Biochemist: The target is a barstar (barnase inhibitor) domain-containing protein from Winkia, possibly just one domain of it: MDIISRQFFPHLEGRVVENIWPYLTGEYQKIVNFDASVGEFWDAMGSALEGASVAGYRVPEELLKAVEEECDDLSYAPDSIDRWIATRFLDKIRAFDDVPASVS

The starting design is a 74-residue minibinder: DDDDDRRRLRRNLRRVREYIFRRARRLQILLRASRRSGGGLDDDARVIAILLIRKILRLIPFYIYLLRKARRRR

Computed backbone of the complex, before any changes:
Amino acid sequence: MDIISRQFFPHLEGRVVENIWPYLTGEYQKIVNFDASVGEFWDAMGSALEGASVAGYRVPEELLKAVEEECDDLSYAPDSIDRWIATRFLDKIRAFDDVPASVS
Amino acid sequence: DDDDDRRRLRRNLRRVREYIFRRARRLQILLRASRRSGGGLDDDARVIAILLIRKILRLIPFYIYLLRKARRRR
């Protein structure tokens, strides 16, 4: 399935979706593309982050921080639906780090 | 204080309602397109519809909770 053109996404959403895209199942690729096709880019990014959490993909930390910074820049309250959509899977994604402990 | 909390709650209610509506509208668009091609959902459309329904269902209990909270007096 072809990714929707990057040029239609806002900068942050586009970077996040583009990074996650190769690791999404076909199911999550379909809903991300459908959301984007009707201009729902925040929801599309939220679906991509959910898909990353399902796939066990560790999204680069710089992108996860950028998502949190965007919520702060947009003044989303901690309990707002907009922040919840963007951030609800970030802790799970951060836990996918495979770096082995040095000793046991 | 109470007025600020009420305003935040009403804004939150409006935003959740807007997300529910926009997700439902997307489902409606999908279903109308599927009807044109013979009345059935193909596999791709079925997957999208299921995920949209889950996204809508996820918001309904949260919205009802906020409604009950907004109706409570201090």

Where do they meet?

Structural biologist: The structures and binding effects are all computed, not measured, and may be mistaken. Two binder helices cover a site where the target's hydrophobic I31, F34, V38, I81, W84 and I85 lie among its acidic E27, D35, E40, D43, D79 and D82. Edits are always to the binder, and the partners I name belong to the target.

Biochemist: What happens in round one, with R15S, R22K, L30F and L52M?

Structural biologist: R15 and R22 form salt bridges with D82 and E40. L30 touches the target's F34, and L52 touches I31 and F34. The set is expected to hurt. K22 keeps its bridge and both new hydrophobic residues reach F34, but S15 loses D82 and M52 loses I31, which may explain the cost.

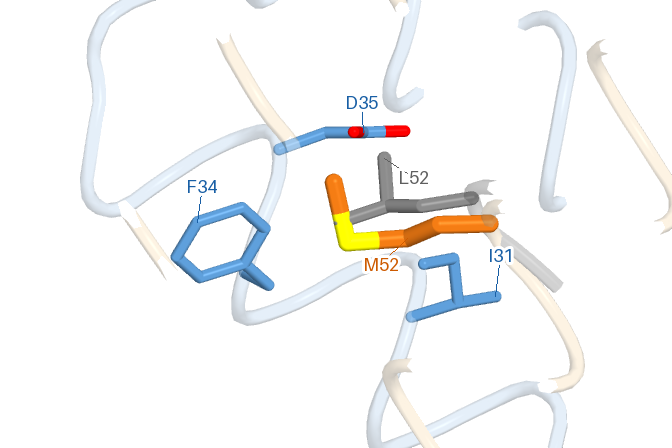
L52M beside target I31, F34 and D35, with the old side chain gray, the new one orange and target residues blue. Throughout, dashed lines are the polar contacts of just the one model drawn; the text follows the consensus of the predictions, so the two can differ.

Biochemist: Round two makes N12L, R15F, Y19F and R26L. What does that replace?

Structural biologist: N12 hydrogen-bonds to the D79 backbone and Y19 to D82, while R15 pairs with D82 and R26 with D35 and D43. The variant is far less likely to bind, by the model, and has no reliable pose. Stripping four polar groups from an acidic interface is a plausible cause.

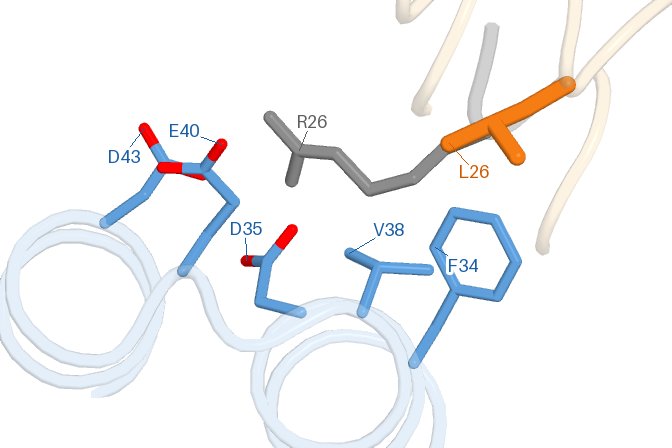
R26L with target F34, D35, V38, E40 and D43.

Biochemist: And R26I, L51Y and F62Y?

Structural biologist: Besides its bridges, R26 lies against F34, V38 and E40. L51 rests on E27 and I31, and F62 grazes D79. Binding is predicted to weaken greatly. The tyrosines add hydrogen bonds to D35 and the D79 backbone, but I26 keeps only F34, perhaps too little in exchange.

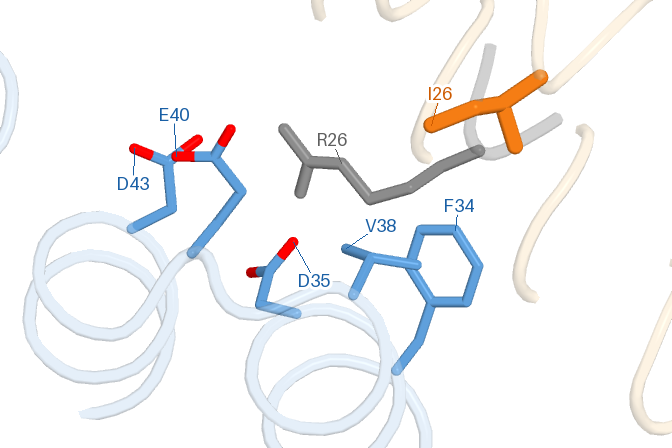
R26I with target F34, D35, V38, E40 and D43.

Biochemist: How about I29L, L51H and F62W?

Structural biologist: I29 has no lasting partner, L51 covers E27 and I31, and F62 hardly reaches the target. These edits are predicted to be strongly deleterious. W62 spreads over D79, S80, I81 and W84, yet H51 keeps only I31 and R26 loses both bridges. The larger ring may be shifting the binder.

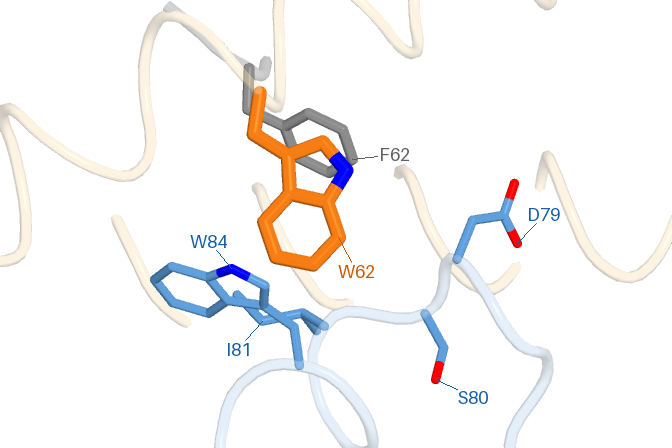
F62W with target D79, S80, I81 and W84.

Biochemist: Round five combines Y19K, R23S, L30I and V47I.

Structural biologist: Y19 lies on I81 and I85 and bonds to D82, R23 pairs with D43, L30 touches F34, and V47 touches E27. Together they are expected to hurt badly. No dependable pose emerges, so contacts can't identify the culprit.

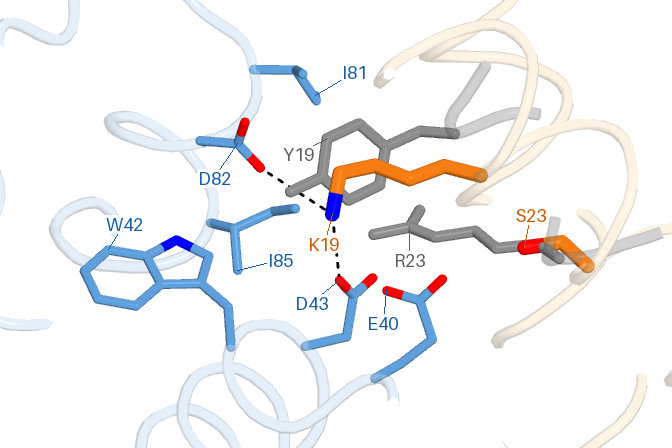
Y19K and R23S with target E40, D43, I81, D82 and I85.

Biochemist: What about R26M, L30M and I48L?

Structural biologist: All three original residues touch the target's F34, and I48 also meets its K30. Binding is predicted to weaken sharply, with no trustworthy pose. Methionine cannot make arginine's bridges, and reshaping three contacts around one ring may compound that.

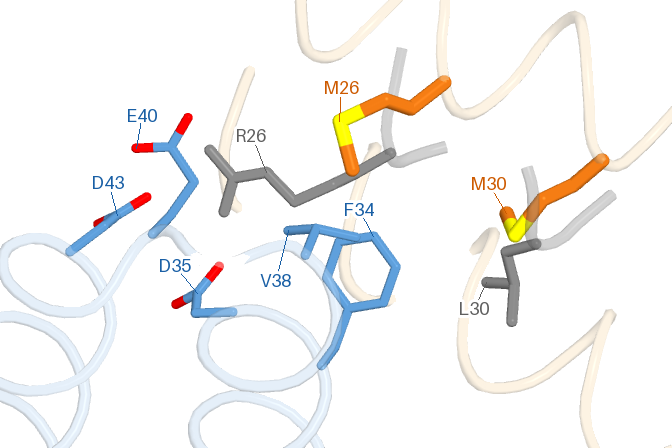
R26M and L30M with target F34, D35, V38, E40 and D43.

Biochemist: Then Y19I, L51F, R54Q and K55N?

Structural biologist: Y19 and L51 cover the target's I81 and I31 patches. R54 has no regular partner, but K55 binds D35, D43 and the target's S47. The model makes this design much less likely to bind and cannot place it confidently. Losing K55's charge among those acids is one suspect.

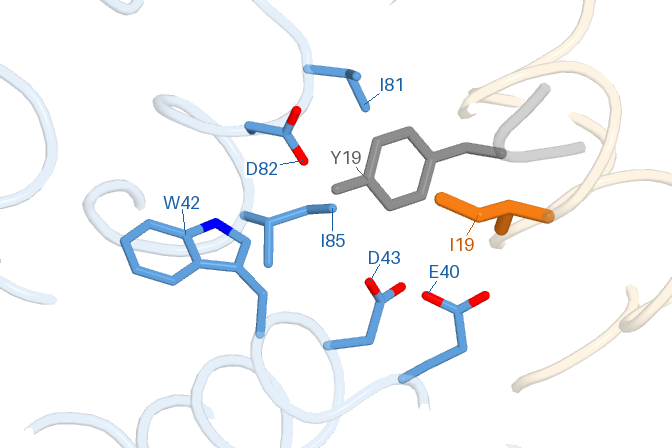
Y19I with target E40, D43, I81, D82 and I85.

Biochemist: Round eight brings Y19K, R26Y and L51Y.

Structural biologist: Y19 bonds to D82, R26 bridges D35 and D43, and L51 sits on E27 and I31. The combination is predicted to strengthen binding and becomes the running best. K19 pairs with D43 and D82 while lying along I81 and I85. Y26 covers F34 and V38 and hydrogen-bonds to E40, and Y51 covers I31 and hydrogen-bonds to D35.

Biochemist: Yet Y19K and L51Y both appear in earlier losing sets.

Structural biologist: So context seems to matter. Here K19 and Y51 may take over the two acids that R26 releases, though no edit is tested alone.

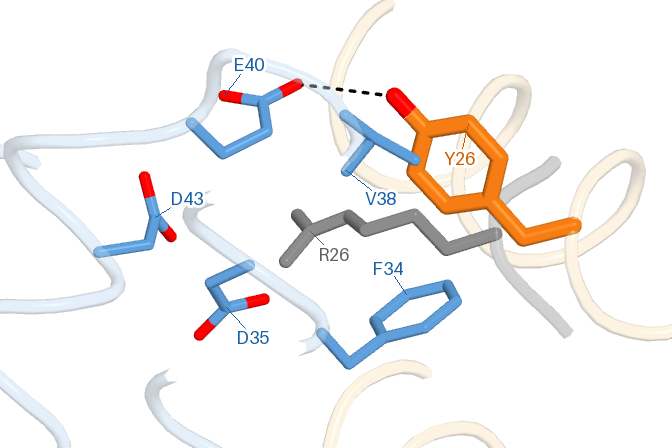
R26Y with target F34, D35, V38, E40 and D43.

Biochemist: On that new background, what do V16A, R23K and V47I do?

Structural biologist: V16 touches I81, R23 bridges E40 and D43, and V47 meets E27 and I31. The result is predicted to be deleterious. I47 keeps both contacts, but A16 scarcely reaches I81, K23 holds only D43, and N12 loses backbone hydrogen bonds. The first helix probably sits less snugly.

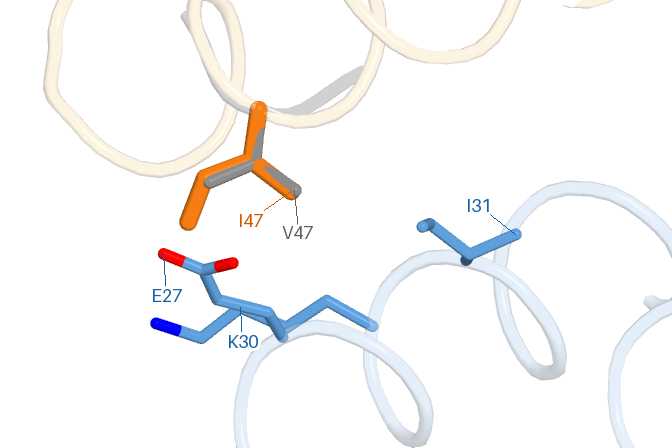
V47I with target E27, K30 and I31.

Biochemist: And I29A, S34A, V47I and R58Q?

Structural biologist: The binder's I29 and S34 have no stable partners, V47 meets E27 and I31, and R58 leans on W84 near the target's positive R88. This set is expected to help, and all four edits enter the running best. Q58 only brushes W84 and R88, I47 keeps E27, and F62 gains W84. Relieved charge repulsion could contribute, as could alanine's preference for helices.

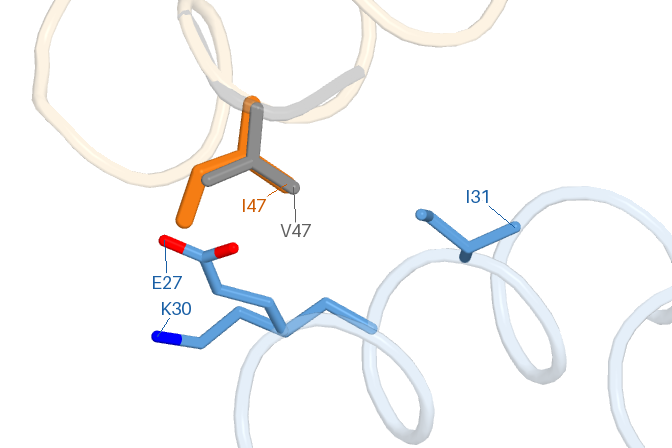
V47I with target E27, K30 and I31.

Biochemist: Round eleven has R8F, Y26W and L52F.

Structural biologist: R8 skims A77, Y26 covers F34 and V38 and bonds to E40, and L52 touches F34. A large weakening of binding is predicted. F8 finds no partner, F52 adds none, and W26 loses E40. Bridges from K19 to D82 and R23 to E40 also go, suggesting that the extra bulk disturbs the polar network.

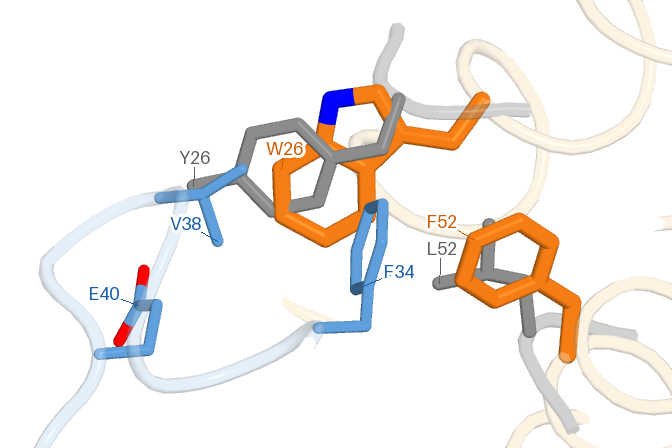
Y26W and L52F with target F34, V38 and E40.

Biochemist: What of R8Y, R22K and Y65K?

Structural biologist: R8 and Y65 just graze A77 and D79, while R22 pairs with E40. The design is less likely to bind, by the model. Y8 settles on A77 and K65 makes no lasting contact. K22 keeps E40 and adds V38, but Y26 loses E40, which may offset those gains.

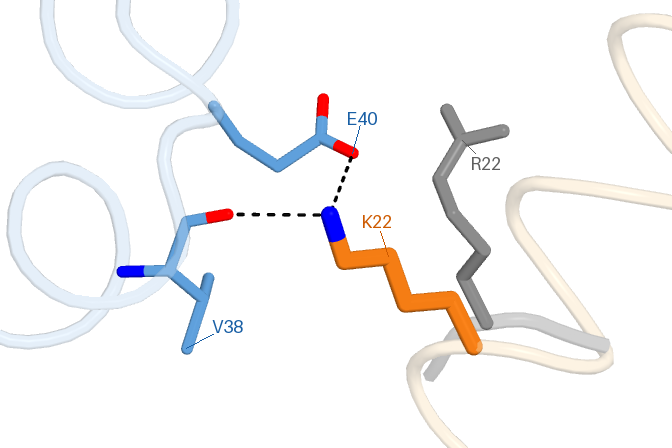
R22K with target V38 and E40.

Biochemist: Next come K19Y, Y26D and L59F.

Structural biologist: K19 bridges D43 and D82, Y26 bonds to E40, and L59 touches I81. They are expected to hurt. F59 adds W84, but Y19 trades two salt bridges for a hydrogen bond to D43, and D26 puts a negative charge near E40. The poorer charge match is a possible reason.

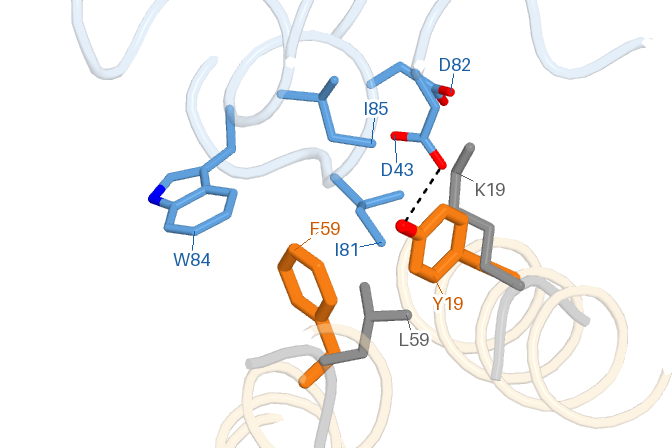
K19Y and L59F with target D43, I81, D82, W84 and I85.

Biochemist: How do K19F, D44N and I48M fare?

Structural biologist: K19 holds its two acids, the binder's D44 pairs with the target's K30, and I48 fits against K30, I31 and F34. The edits are predicted to be highly deleterious, leaving no credible pose. Removing the charges behind three salt bridges could account for that.

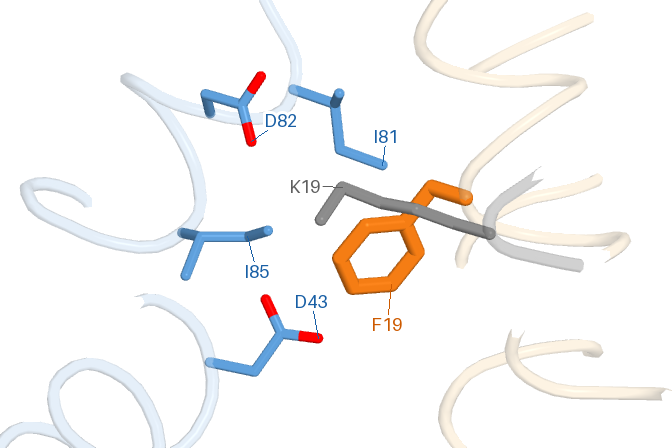
K19F with target D43, I81, D82 and I85.

Biochemist: Round fifteen is I48L, Y51G and L59F.

Structural biologist: I48 and Y51 share I31, Y51 also bonds to D35, and L59 touches I81. Binding is predicted to weaken substantially. F59 gains W84 and I85, but L48 keeps only F34 and G51 makes almost no contact. That likely uncovers I31, and glycine also tends to destabilize helices.

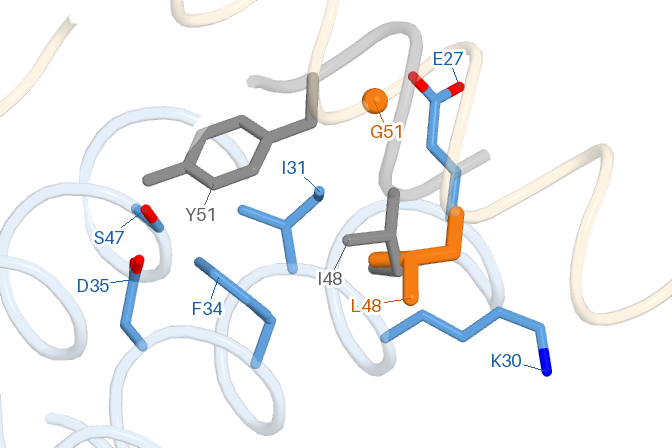
I48L and Y51G with target E27, K30, I31, F34, D35 and S47.

Biochemist: What about N12Q, V16I, Y51I and F62I?

Structural biologist: N12 touches S80, V16 touches I81, Y51 spans I31 and D35, and F62 covers S80, I81 and W84. The variant is far less likely to bind, by the model. Q12 gains a bond to the I81 backbone and I16 keeps I81, but I51 trades D35 for Y28, and I62 loses S80. Isoleucine may be a poor substitute for those rings.

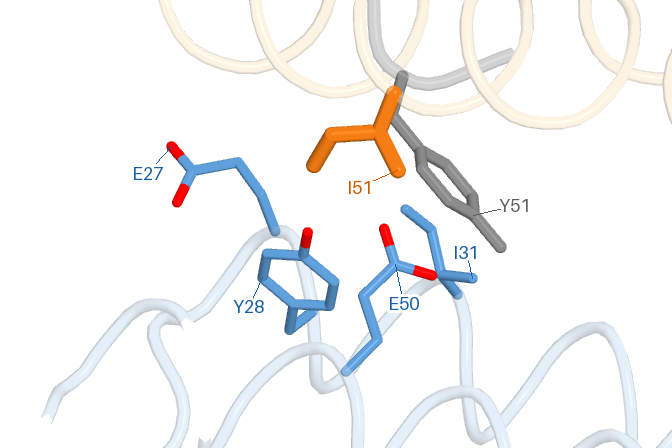
Y51I with target E27, Y28, I31 and E50, the old binder laid onto the new pose.

Biochemist: And K19M, Y51F and K55W?

Structural biologist: Both lysines pair with D43, K19 also with D82, and Y51 bonds to D35. This is expected to hurt a great deal. M19 keeps I81 and I85, F51 keeps I31, and W55 reaches W84 and I85, but all those polar links vanish. Hydrophobic contact apparently cannot replace them.

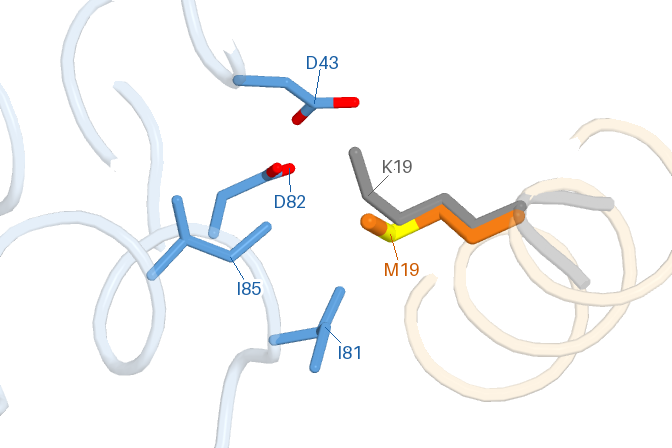
K19M with target D43, I81, D82 and I85.

Biochemist: Round eighteen makes R8L, R15E, V16T and Y26E.

Structural biologist: R8 skims A77, R15 pairs with D82, V16 touches I81, and Y26 covers F34, V38 and E40. The set is predicted to be neutral, so the running best stands. E15 and E26 sit near like charges, D82 and E40, and T16 hardly reaches I81. New links from R11 to the L74 backbone and from K19 to E40 may compensate, but the contacts don't fully explain the tolerance.

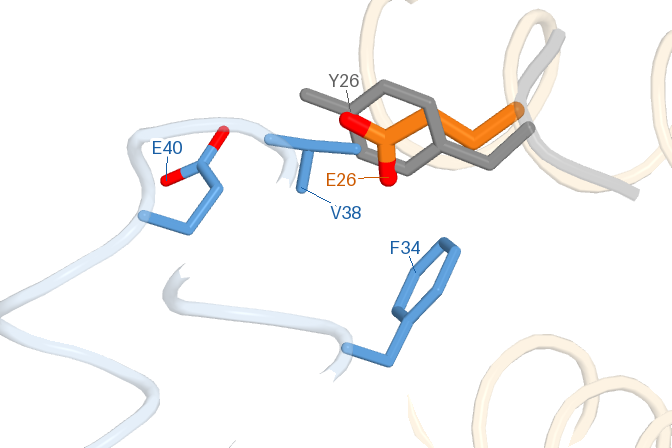
Y26E with target F34, V38 and E40.

Biochemist: What happens with K19Y, Y51R and F62T?

Structural biologist: K19 bridges D43 and D82, Y51 spans I31 and D35, and F62 covers S80, I81 and W84. The model finds binding much less likely and gives no reliable pose. Changing three well-connected residues at once probably removes too much support.

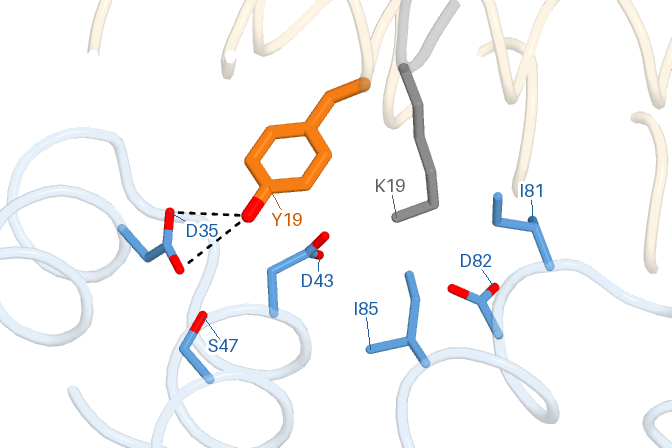
K19Y with target D35, D43, S47, I81, D82 and I85.

Biochemist: Which design is best overall?

Structural biologist: The one from round ten, carrying Y19K, R26Y, I29A, S34A, V47I, L51Y and R58Q. It is far more likely to bind than the start, by the model, and its predicted interface is confident: DDDDDRRRLRRNLRRVREKIFRRARYLQALLRAARRSGGGLDDDARIIAIYLIRKILQLIPFYIYLLRKARRRR

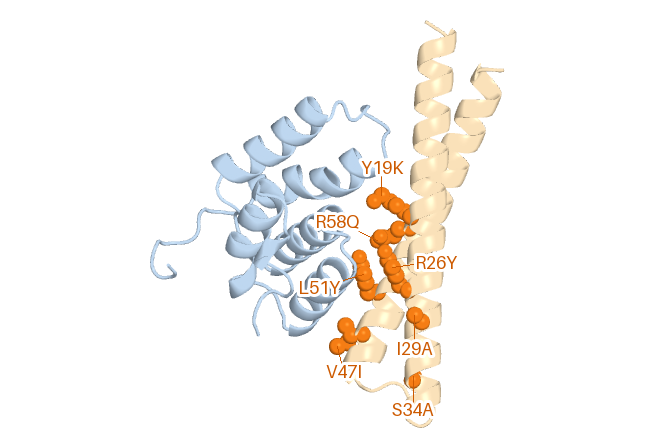
The whole final complex, with the target pale blue, the binder pale orange and side chains that differ from the start as orange spheres.

Biochemist: So what does this target want from a binder?

Structural biologist: The predictions favor side chains that cover hydrophobic patches while also pairing with the neighboring acids, though grouped edits leave individual credit uncertain. On the binder, that means lysine at 19 for I81, I85, D43 and D82, and tyrosine at 51 for I31 and D35. Tyrosine at 26 suits F34, V38 and E40, although one set with glutamate there is tolerated.

Around these, the predictions favor positive residues at 22, 23 and 55 facing E40 and D43, and aspartate at 44 facing the target's K30. The binder's I48 and L52 cover the F34 patch, and L59 and F62 cover the I81 patch. A neutral residue at 58 may suit the nearby R88. The things to avoid are trading polar links for purely hydrophobic contact, giving up the tyrosine at 51, and adding bulk that costs neighbors their salt bridges.